# Reading a Nanobody Interface on a Bacterial PAS Domain

The target was a PAS domain-containing protein from Bacillales, and the chain shown may be only one domain of it. PAS domains are widespread sensing and signaling modules. The binder was a nanobody, a single antibody domain that reaches its target mostly through three loops: CDR1, CDR2 and CDR3. Structures and binding effects alike came from computation; nothing here was measured at the bench.

Target sequence: MVDIKLTCVPLRSGEQTIGGLVTLERLERPMHIISVFSTDGVFTYISPTVTPLLGYLPEEVIGKPSAAFNHPDEIMQLVEFRGLSYIERDSVRFIGRVRHKNGEYRLYETTSEYVRDESGEIVQTICIGRDITGLRQAEGR

Starting nanobody sequence: QVQLVESGGGLVQAGGSLRLSCAASGFTDSDHSGYWYRQAPGKEREWVAAINGDSDLEEYADSVKGRFTISRDNAKNTVYLQMNSLKPEDTAVYYCYVVDTGEYWGQGTQVTVSA

Here is the predicted structure of the unmutated complex.
């Protein structure tokens, strides 16, 4: 028997709701972290799976930039990566180290999709991240 | 408003030492992480050291491990970088960087290591 969590997150342009995100997640074996970023690059939503996976409560994450949780050596690359987001792309993928609350780093593959308003301007970014530390260790001899 | 003021740079002979300071204002006294980056002429800015505001975790780039030590004094809201056994390759502008609810950079301080 598998417990499943359904999460609904409104997608907004300013104060206007333009859609919704619905996720289904297994509670016993969390696999992914779902997050949403504002145009300022701060977390506006993060799924409860962040707690079993990285040790943070969601409220410790909301309102902070992603740089607060990335390995310092990768921050400059991340800034460049975000700067490219104003170029017309549907989605992008980034692989980087994310710091667990206990101080250990986990390698995460994060796929980001842009939410655009009617004029085509990016108003939010939806991210799905998964821990690939085990896969990368098996591959990267 | 948030301000970062770096000091302690200068000219030193190889094998010498310097201590950089980054005094922060406009923050609360907790939760922010402190970082040092450097940029040598003609190169991209690179990370040097980090200290986490929530723990005692200190991290260093491989090129400076064993020679540099990052620390903080919460009472002064200041992050330090102790730089020992300096090499000409350490010559760069050193930048303080702080993250809490935003990302903030200092103005930079020049470190020059002569052979």
């Amino acid at each position: 028997m598998v417990d499943i969590k359904l999460t609904c997150v409104p997608l907004r342009s300013g104060e206007q709701t333009i859609g919704g995100l619905v996720t289904l997640e297994r509670l016993e074996r969390p696999m992914h972290i779902i997050s949403v970023f504002s145009t300022d690059g701060v977390f506006t939503y993060i799924s409860p799976t962040v707690t079993p996976l990285l040790g943070y409560l969601p409220e410790e994450v909301i309102g902070k930039p992603s740089a607060a949780f990335n390995h310092p050596d990768e921050i400059m690359q991340l800034v460049e990566f975000r700067g490219l987001s104003y170029i017309e792309r549907d989605s992008v993928r980034f692989i980087g180290r994310v710091r667990h609350k206990n101080g250990e780093y986990r390698l995460y593959e994060t796929t980001s999709e842009y939410v655009r308003d009617e004029s085509g301007e990016i108003v939010q970014t939806i991210c799905i991240g998964r821990d690939i530390t085990g896969l990368r260790q098996a591959e990267g001899r | 408003q948030v301000q970062l003021v770096e000091s302690g740079g200068g000219l030193v002979q190889a094998g010498g030492s310097l201590r950089l300071s980054c005094a922060a204002s406009g923050f609360t006294d907790s939760d922010h992480s402190g970082y040092w980056y450097r940029q040598a002429p003609g190169k991209e800015r690179e990370w040097v050291a980090a200290i986490n505001g929530d723990s005692d975790l200190e991290e260093y780039a491989d090129s400076v491990k064993g020679r540099f030590t990052i620390s903080r004094d919460n009472a002064k809201n200041t992050v330090y970088l102790q730089m020992n056994s300096l090499k000409p390759e350490d010559t760069a502008v050193y930048y303080c960087y702080v993250v809490d609810t935003g990302e903030y950079w200092g103005q930079g301080t020049q470190v020059t290591v002569s052979a």

Residues are numbered sequentially along each chain, not by an antibody scheme.

In the starting model, the nanobody sat over a helical stretch of the target running roughly from Glu60 to Arg82, and also reached strand residues such as Arg99 and Tyr105. The binder's Tyr35 in CDR1, Trp47 in the framework and Ala50 in CDR2 all rested on the target's Pro72. Tyr37 hydrogen-bonded to the backbone of Pro72, while Arg45 and Trp105 lay against Met76. In CDR2, Leu57 met Gly103 and Glu59 hydrogen-bonded to Tyr105. In CDR3, Tyr97 covered Ile75, Val99 sat among Pro65, Ala67 and Ala68, and Glu103 formed a salt bridge with Arg82.

Each step below altered one or more binder residues in the template, meaning the best design so far. An edit was carried forward only if the new design ranked above that template.

## CDR1 and CDR3 over the target's helices

Step 1 combined four edits: Y35S, L57F, Y97K and G102N. In the template, Tyr35 lay on the target's Pro72, Leu57 on Gly103 and Tyr97 on Ile75, while Gly102 only grazed Pro65. The combination was expected to hurt binding badly, and the template stayed as it was. The model gave no reliable placement for the new side chains, so there were no new contacts to read. One plausible factor is that Y35S and Y97K removed aromatic surface from nonpolar neighbors, but the four edits came together and none can be singled out.

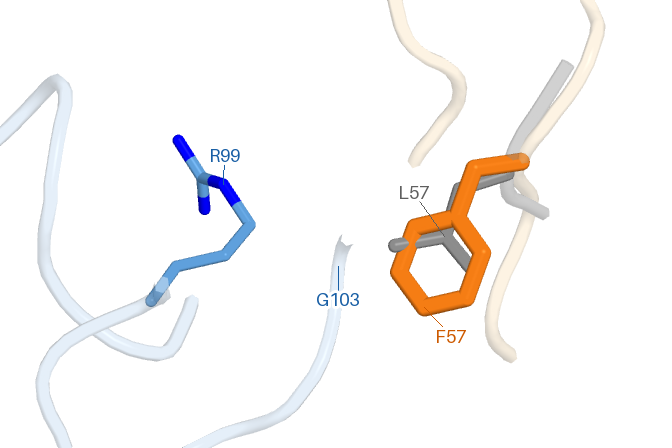
Close-up of L57F near the target's Arg99 and Gly103, with the old side chain in gray, the new one in orange and the target in blue; the variant is laid onto the earlier design's pose. Throughout, dashed lines are the polar contacts of just the one model drawn; the text counts only contacts that most of the models share.

Step 2 took position 97 alone, with Y97I. The tyrosine sat in CDR3 against the target's Ile75. This edit was expected to hurt, by a plain margin, and was dropped. Isoleucine is hydrophobic, so greasiness alone was evidently not enough here. It is also smaller than tyrosine and has no ring, which may have left Ile75 less well covered, though the variant's pose was too uncertain to check.

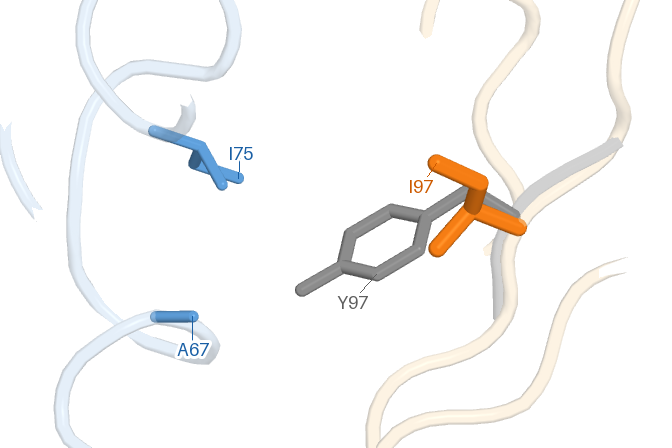
Close-up of Y97I near the target's Ala67 and Ile75, with the variant laid onto the earlier design's pose.

Step 3 made the edit E103R, also in CDR3. The binder's Glu103 touched the target's Pro65 and Ala67 and paired its negative charge with the positive charge of Arg82. The reversal of charge was expected to hurt severely, so glutamate stayed. No dependable pose came with the variant, but the likely reason is simple: arginine facing arginine replaces attraction with repulsion.

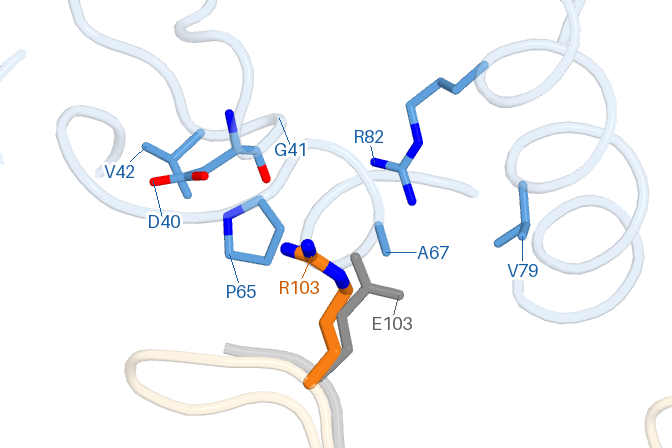
Close-up of E103R near the target's Asp40, Gly41, Val42, Pro65, Ala67, Val79 and Arg82, with the variant laid onto the earlier design's pose.

Step 4 returned to CDR1 with Y35F, which removes only a hydroxyl group and keeps the aromatic ring. Tyr35 was resting on the target's Pro72. For so small a change, the verdict was striking: it was expected to hurt by a large margin, and tyrosine was kept. The modelled pose was not trustworthy, and the template's listed contacts showed no job for the hydroxyl, so this result remained unexplained.

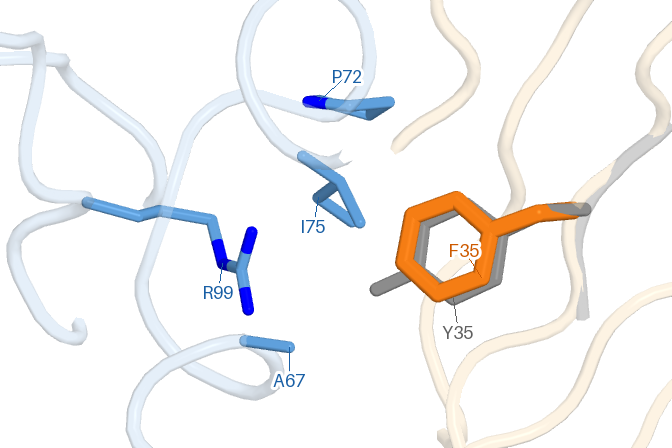
Close-up of Y35F near the target's Ala67, Pro72, Ile75 and Arg99, with the variant laid onto the earlier design's pose.

## CDR2 and CDR3 across the helices and strands

Step 5 moved to CDR2 with N52H. The template's Asn52 made only glancing contact with the target's Arg99. This edit was expected to help greatly, and H52 became part of the template. In the new model, His52 lay against Arg99 and hydrogen-bonded to it. Histidine offers a larger, aromatic surface than asparagine while keeping polar atoms, which probably made fuller use of that arginine.

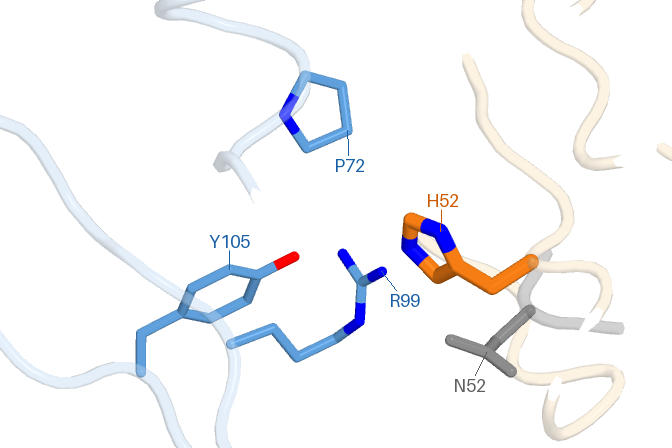
Close-up of N52H near the target's Pro72, Arg99 and Tyr105.

Step 6 tested Y97T in the updated template. Tyr97 still covered the target's Ile75 from CDR3. The substitution was expected to hurt badly and was not kept. Thr97 had no lasting contact with the target, and the neighboring Glu103 lost its contacts with Pro65 and Ala67. Threonine is small and partly polar, so it probably could not replace the broad surface of tyrosine.

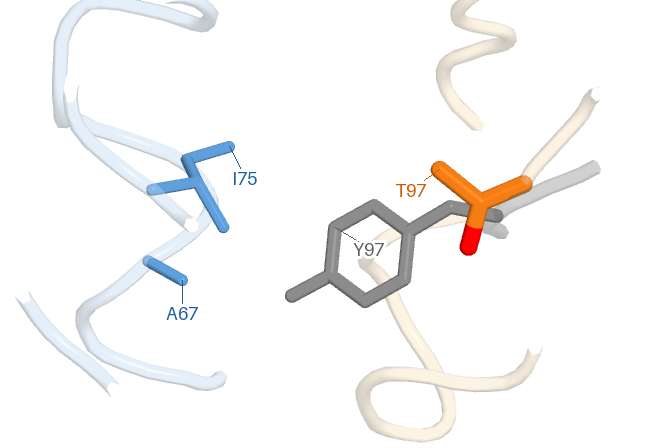
Close-up of Y97T near the target's Ala67 and Ile75.

Step 7 brought four edits at once: H52F, D54L and S55T in CDR2, and Y97M in CDR3. Beforehand, His52 lay on and hydrogen-bonded to the target's Arg99, Asp54 brushed Tyr56 and Arg99, Ser55 had no steady partner, and Tyr97 covered Ile75. Together they were expected to help, by a plain margin, and all four entered the template. Phe52 now touched both Pro72 and Arg99, and Leu54 settled among Tyr56, Glu60, Lys64 and Phe69. Thr55 reached Lys101, and Met97 kept the contact with Ile75. Elsewhere, the binder's Asp29 and Asp31 both formed salt bridges with the target's Lys64, while Glu103 let go of Pro65. The added hydrophobic surface in CDR2 is a reasonable explanation, but the set does not show how much each edit contributed.

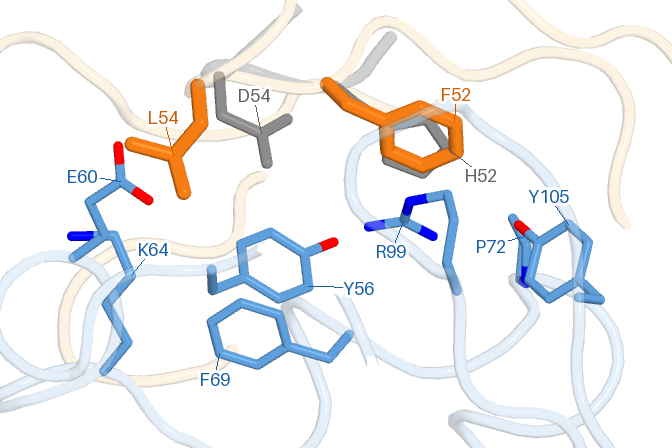
Close-up of H52F and D54L near the target's Tyr56, Glu60, Lys64, Phe69, Pro72, Arg99 and Tyr105.

Step 8 joined S30Y and S33L in CDR1 with F52D and L54E in CDR2. Neither serine had a steady target contact. Phe52 touched the target's Pro72 and Arg99, and Leu54 lay among Tyr56, Glu60, Lys64 and Phe69. This set was expected to hurt severely, and none of it was retained. The model could not place the new side chains with confidence. Trading two hydrophobic residues for charged ones may have cost packing in CDR2, but the two CDR1 edits could also have contributed.

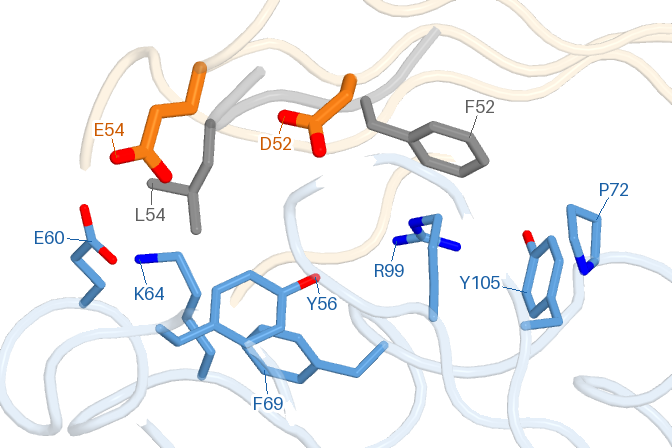
Close-up of L54E and F52D near the target's Tyr56, Glu60, Lys64, Phe69, Pro72, Arg99 and Tyr105, with the variant laid onto the earlier design's pose.

## From the CDR1 edge back to the center

Step 9 was D29I, at the edge of CDR1. Asp29 formed a salt bridge with the target's Lys64. The edit was expected to hurt, by a plain margin, and aspartate remained. Ile29 found no steady contact, and the nearby Asp31 lost its own salt bridge with Lys64. Isoleucine carries no charge to offer a lysine, which probably explains at least part of the loss.

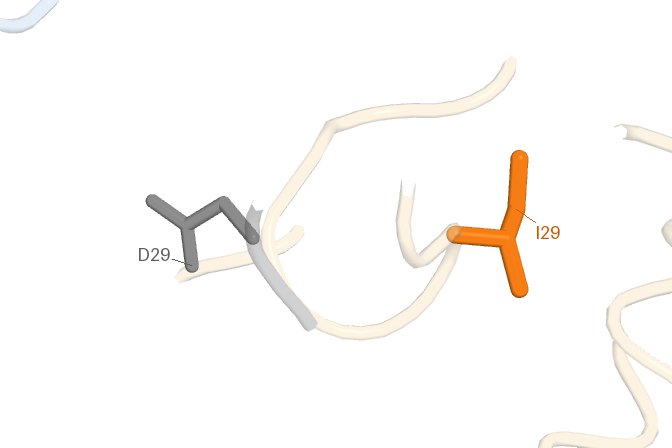
Close-up of D29I, with the old binder laid onto the new pose; no target residue is close enough to be drawn.

Step 10 revisited CDR2 with F52M. Phe52 was in contact with the target's Pro72 and Arg99. Methionine was expected to hurt, again plainly, so phenylalanine held its place. Met52 still touched Arg99 but no longer Pro72, and Leu54 lost its contact with Lys64. Methionine is hydrophobic and fairly long, so the missing aromatic ring is the likeliest difference: a flat ring can sit favorably against arginine's positive charge.

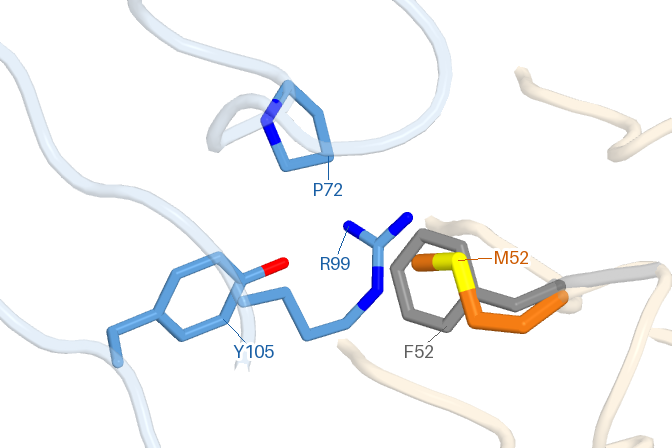
Close-up of F52M near the target's Pro72, Arg99 and Tyr105.

Step 11 grouped Y35Q, L54D, L57M and T101V. Tyr35 now rested on both Pro72 and Ile75 of the target, and Leu54 had its four neighbors, Tyr56, Glu60, Lys64 and Phe69. Leu57 only skimmed Lys101, Asn102 and Gly103, and Thr101 only skimmed Val42, Gly63 and Pro65. The group was expected to hurt by a large margin, and the template was unchanged. No pose was firm enough to interpret. Y35Q and L54D both put polar groups where hydrophobic surface had been, a plausible source of trouble, but the grouping prevents a firm assignment.

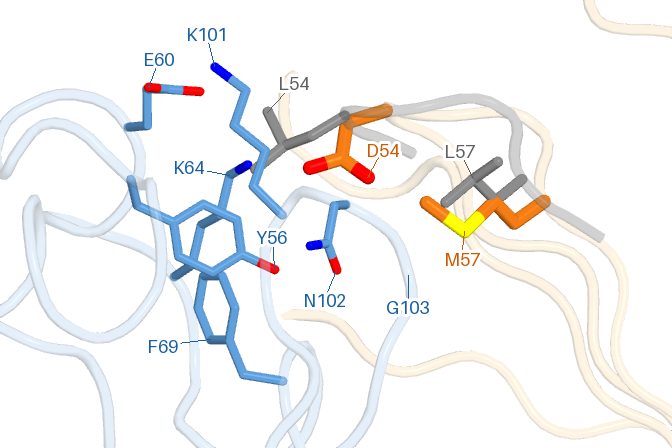
Close-up of L54D and L57M near the target's Tyr56, Glu60, Lys64, Phe69, Lys101, Asn102 and Gly103.

Step 12 repeated Y35F, this time in the changed template, where Tyr35 touched the target's Pro72 and Ile75. It was expected to make essentially no difference, so tyrosine stayed by default. Phe35 kept both contacts, which suggests that the aromatic ring, not the hydroxyl, did most of the work in this setting. The contrast with step 4 carries a useful lesson: the same edit can be judged differently once its surroundings have changed.

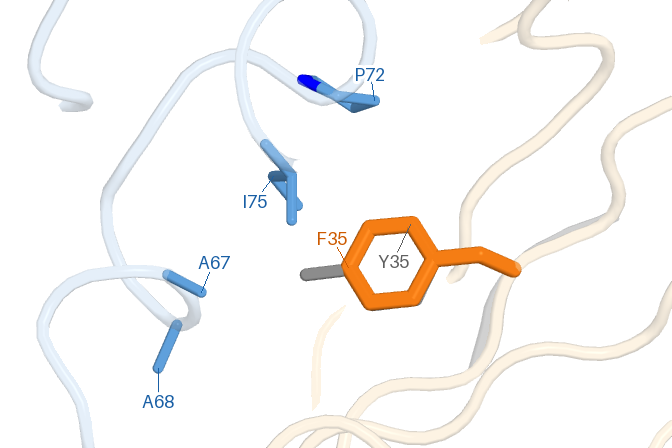
Close-up of Y35F near the target's Ala67, Ala68, Pro72 and Ile75.

Step 13 was L54M in CDR2. Leu54 sat among the target's Tyr56, Glu60, Lys64 and Phe69. The swap was expected to be neutral, and leucine was left in place. Met54 reached the same four residues, as might be expected from another hydrophobic side chain of similar size. Asp31 lost its salt bridge with Lys64, yet the prediction showed no clear penalty.

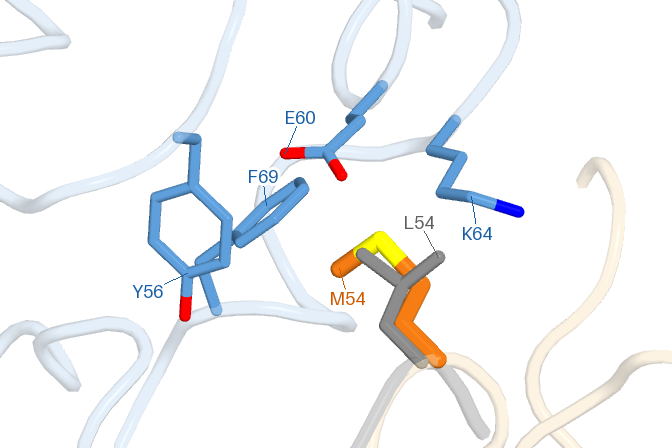
Close-up of L54M near the target's Tyr56, Glu60, Lys64 and Phe69.

## CDR1 and its neighbors

Step 14 made a single edit in CDR1, S33N. Ser33 had no steady contact with the target. The edit was expected to help, by a plain margin, and N33 joined the template. The side chain of Asn33 now hydrogen-bonded to the backbone of the target's Ala68. There were losses too: Asp29 gave up its salt bridge with Lys64, Phe52 its contact with Pro72, and Leu54 its contact with Lys64. The new hydrogen bond probably outweighed them, asparagine's longer polar side chain reaching where serine's had not.

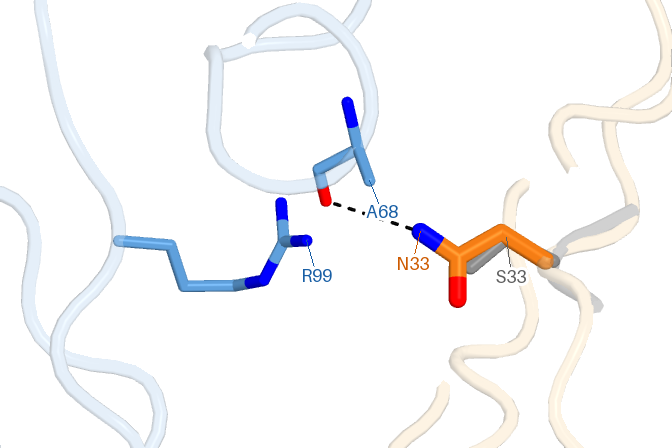
Close-up of S33N near the target's Ala68 and Arg99.

Step 15 combined D31E, Y35L, T55D and V99F. In the template, Asp31 formed a salt bridge with the target's Lys64, Tyr35 lay on Pro72 and Ile75, Thr55 met Lys101, and Val99 sat against Pro65 and Ala68. The combination was expected to hurt badly, and all four original residues remained. With no reliable pose, the contacts could not explain the result. The larger phenylalanine may have crowded the spot held by valine, but Y35L also removed a ring, and the edits cannot be separated.

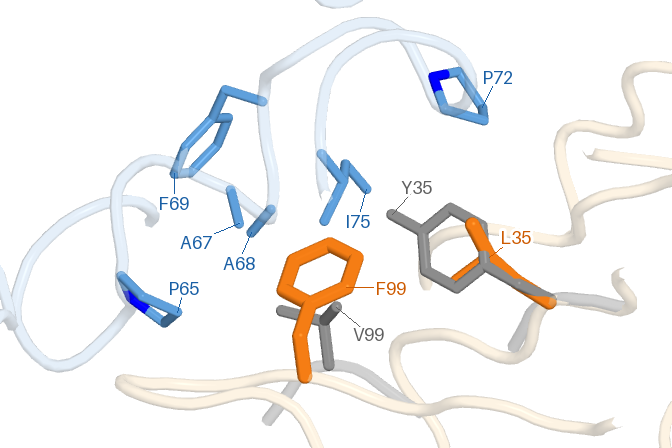
Close-up of V99F and Y35L near the target's Pro65, Ala67, Ala68, Phe69, Pro72 and Ile75, with the variant laid onto the earlier design's pose.

## The CDR3 turn and the outer side of CDR2

Step 16 tested G102V in CDR3. Gly102 just grazed the target's Pro65. The edit was expected to hurt, by a plain margin, and glycine was kept. Val102 itself gained no steady contact, but its neighbors shifted. Val99 exchanged Ala68 for Ile75, Thr101 picked up Asp40, and Glu103 lost both Ala67 and its salt bridge with Arg82. Valine's added bulk may have disturbed the loop around Glu103.

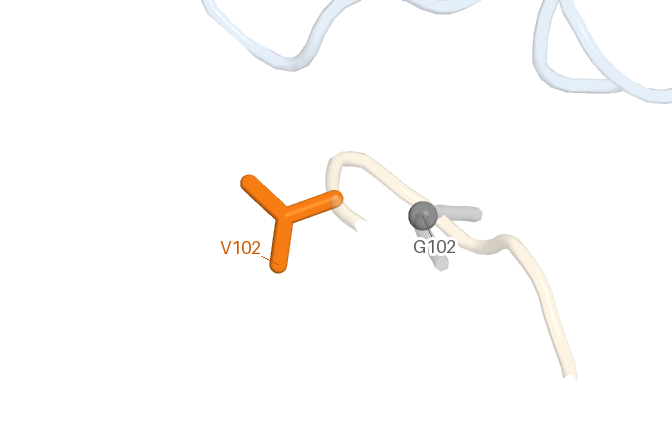
Close-up of G102V, with the old binder laid onto the new pose; no target residue is close enough to be drawn.

Step 17 was L57S, on the outer side of CDR2. Leu57 made only light contact with the target's Lys101, Asn102 and Gly103. Serine was expected to change almost nothing, and leucine stayed. Ser57 lost even that light contact, so the leucine side chain was probably contributing little.

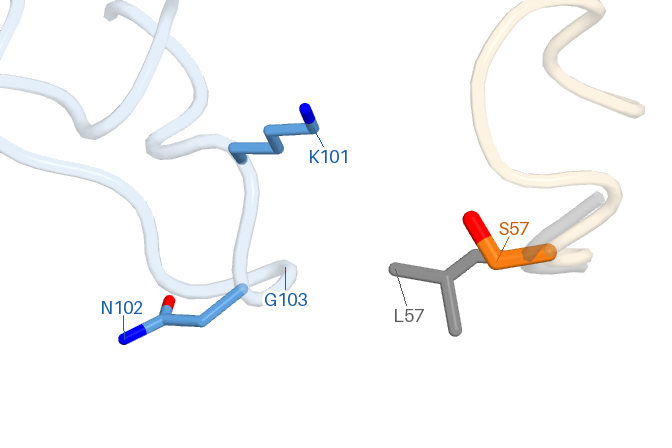
Close-up of L57S near the target's Lys101, Asn102 and Gly103.

Step 18 returned to position 52 with F52L. By now Phe52 touched the target's Arg99 but not Pro72. Leucine was expected to hurt severely, and phenylalanine was retained. Leu52 still met Arg99, but Trp47 lost its contact with Asp73 and Glu103 its salt bridge with Arg82. As with methionine, a hydrophobic side chain without a ring seemed a poor substitute beside this arginine.

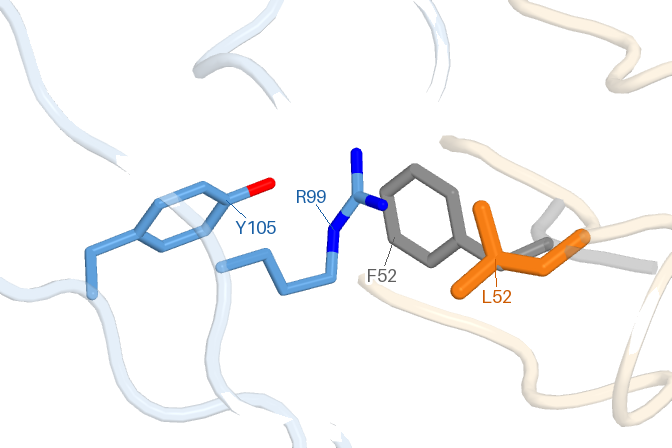
Close-up of F52L near the target's Arg99 and Tyr105.

## The finished interface

The best design overall was therefore the template formed at step 14. Relative to the starting nanobody it carried S33N, N52F, D54L, S55T and Y97M, and it was predicted to bind far better. Whether it binds in reality is unknown.

Final nanobody sequence: QVQLVESGGGLVQAGGSLRLSCAASGFTDSDHNGYWYRQAPGKEREWVAAIFGLTDLEEYADSVKGRFTISRDNAKNTVYLQMNSLKPEDTAVYYCMVVDTGEYWGQGTQVTVSA

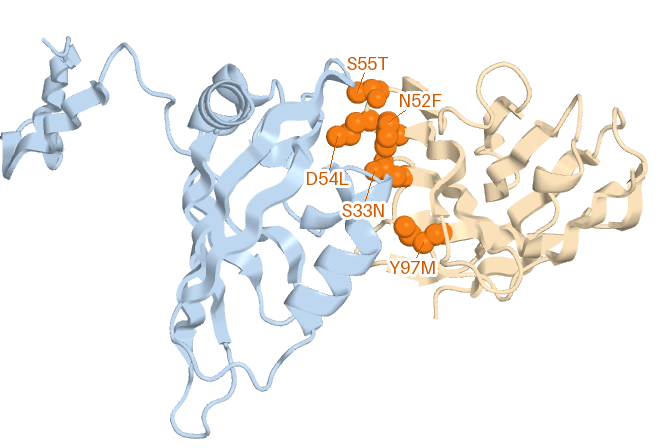
The whole final complex, with the target in pale blue, the binder in pale orange and the side chains that differ from the start shown as orange spheres.

## What this target wants from a binder

The predictions favor an aromatic residue at binder position 52, beside the target's Arg99. Histidine was expected to improve greatly on asparagine, and phenylalanine served well as part of a group, while methionine and leucine were each expected to hurt. Position 54 favors a medium-sized hydrophobic side chain near Tyr56 and Glu60. Leucine and methionine were rated alike, and acidic residues appeared only in groups that fared badly.

Around Pro72 and Ile75, an aromatic ring at position 35 is the safest choice. Phenylalanine matched tyrosine in the later template but not in the first, and smaller or nonaromatic replacements were tried only in combinations. At position 97, facing Ile75, tyrosine and methionine both appeared in successful templates, whereas isoleucine and threonine were each expected to hurt. A long or broad side chain therefore seems preferable to a short, branched one.

Charge and polarity matter at particular points. Position 103 favors glutamate opposite Arg82, and arginine there should be avoided. Position 33 favors asparagine, which can hydrogen-bond to the backbone of Ala68. Acidic residues at 29 and 31 can pair with Lys64, but these salt bridges came and went without a consistent effect; only D29I gave a direct warning against removing one. Glycine at 102 is best left alone, while position 57 tolerates change and offers little to gain.

The framework residues Tyr37, Arg45, Trp47 and Trp105, together with Glu59 in CDR2, held contacts with Pro72, Met76, Asp73 and Tyr105 in the final model. None was ever varied, so their importance is inferred from position alone. The broader lesson is to match each side chain to its immediate neighbor, and to test an edit again when the surrounding interface changes.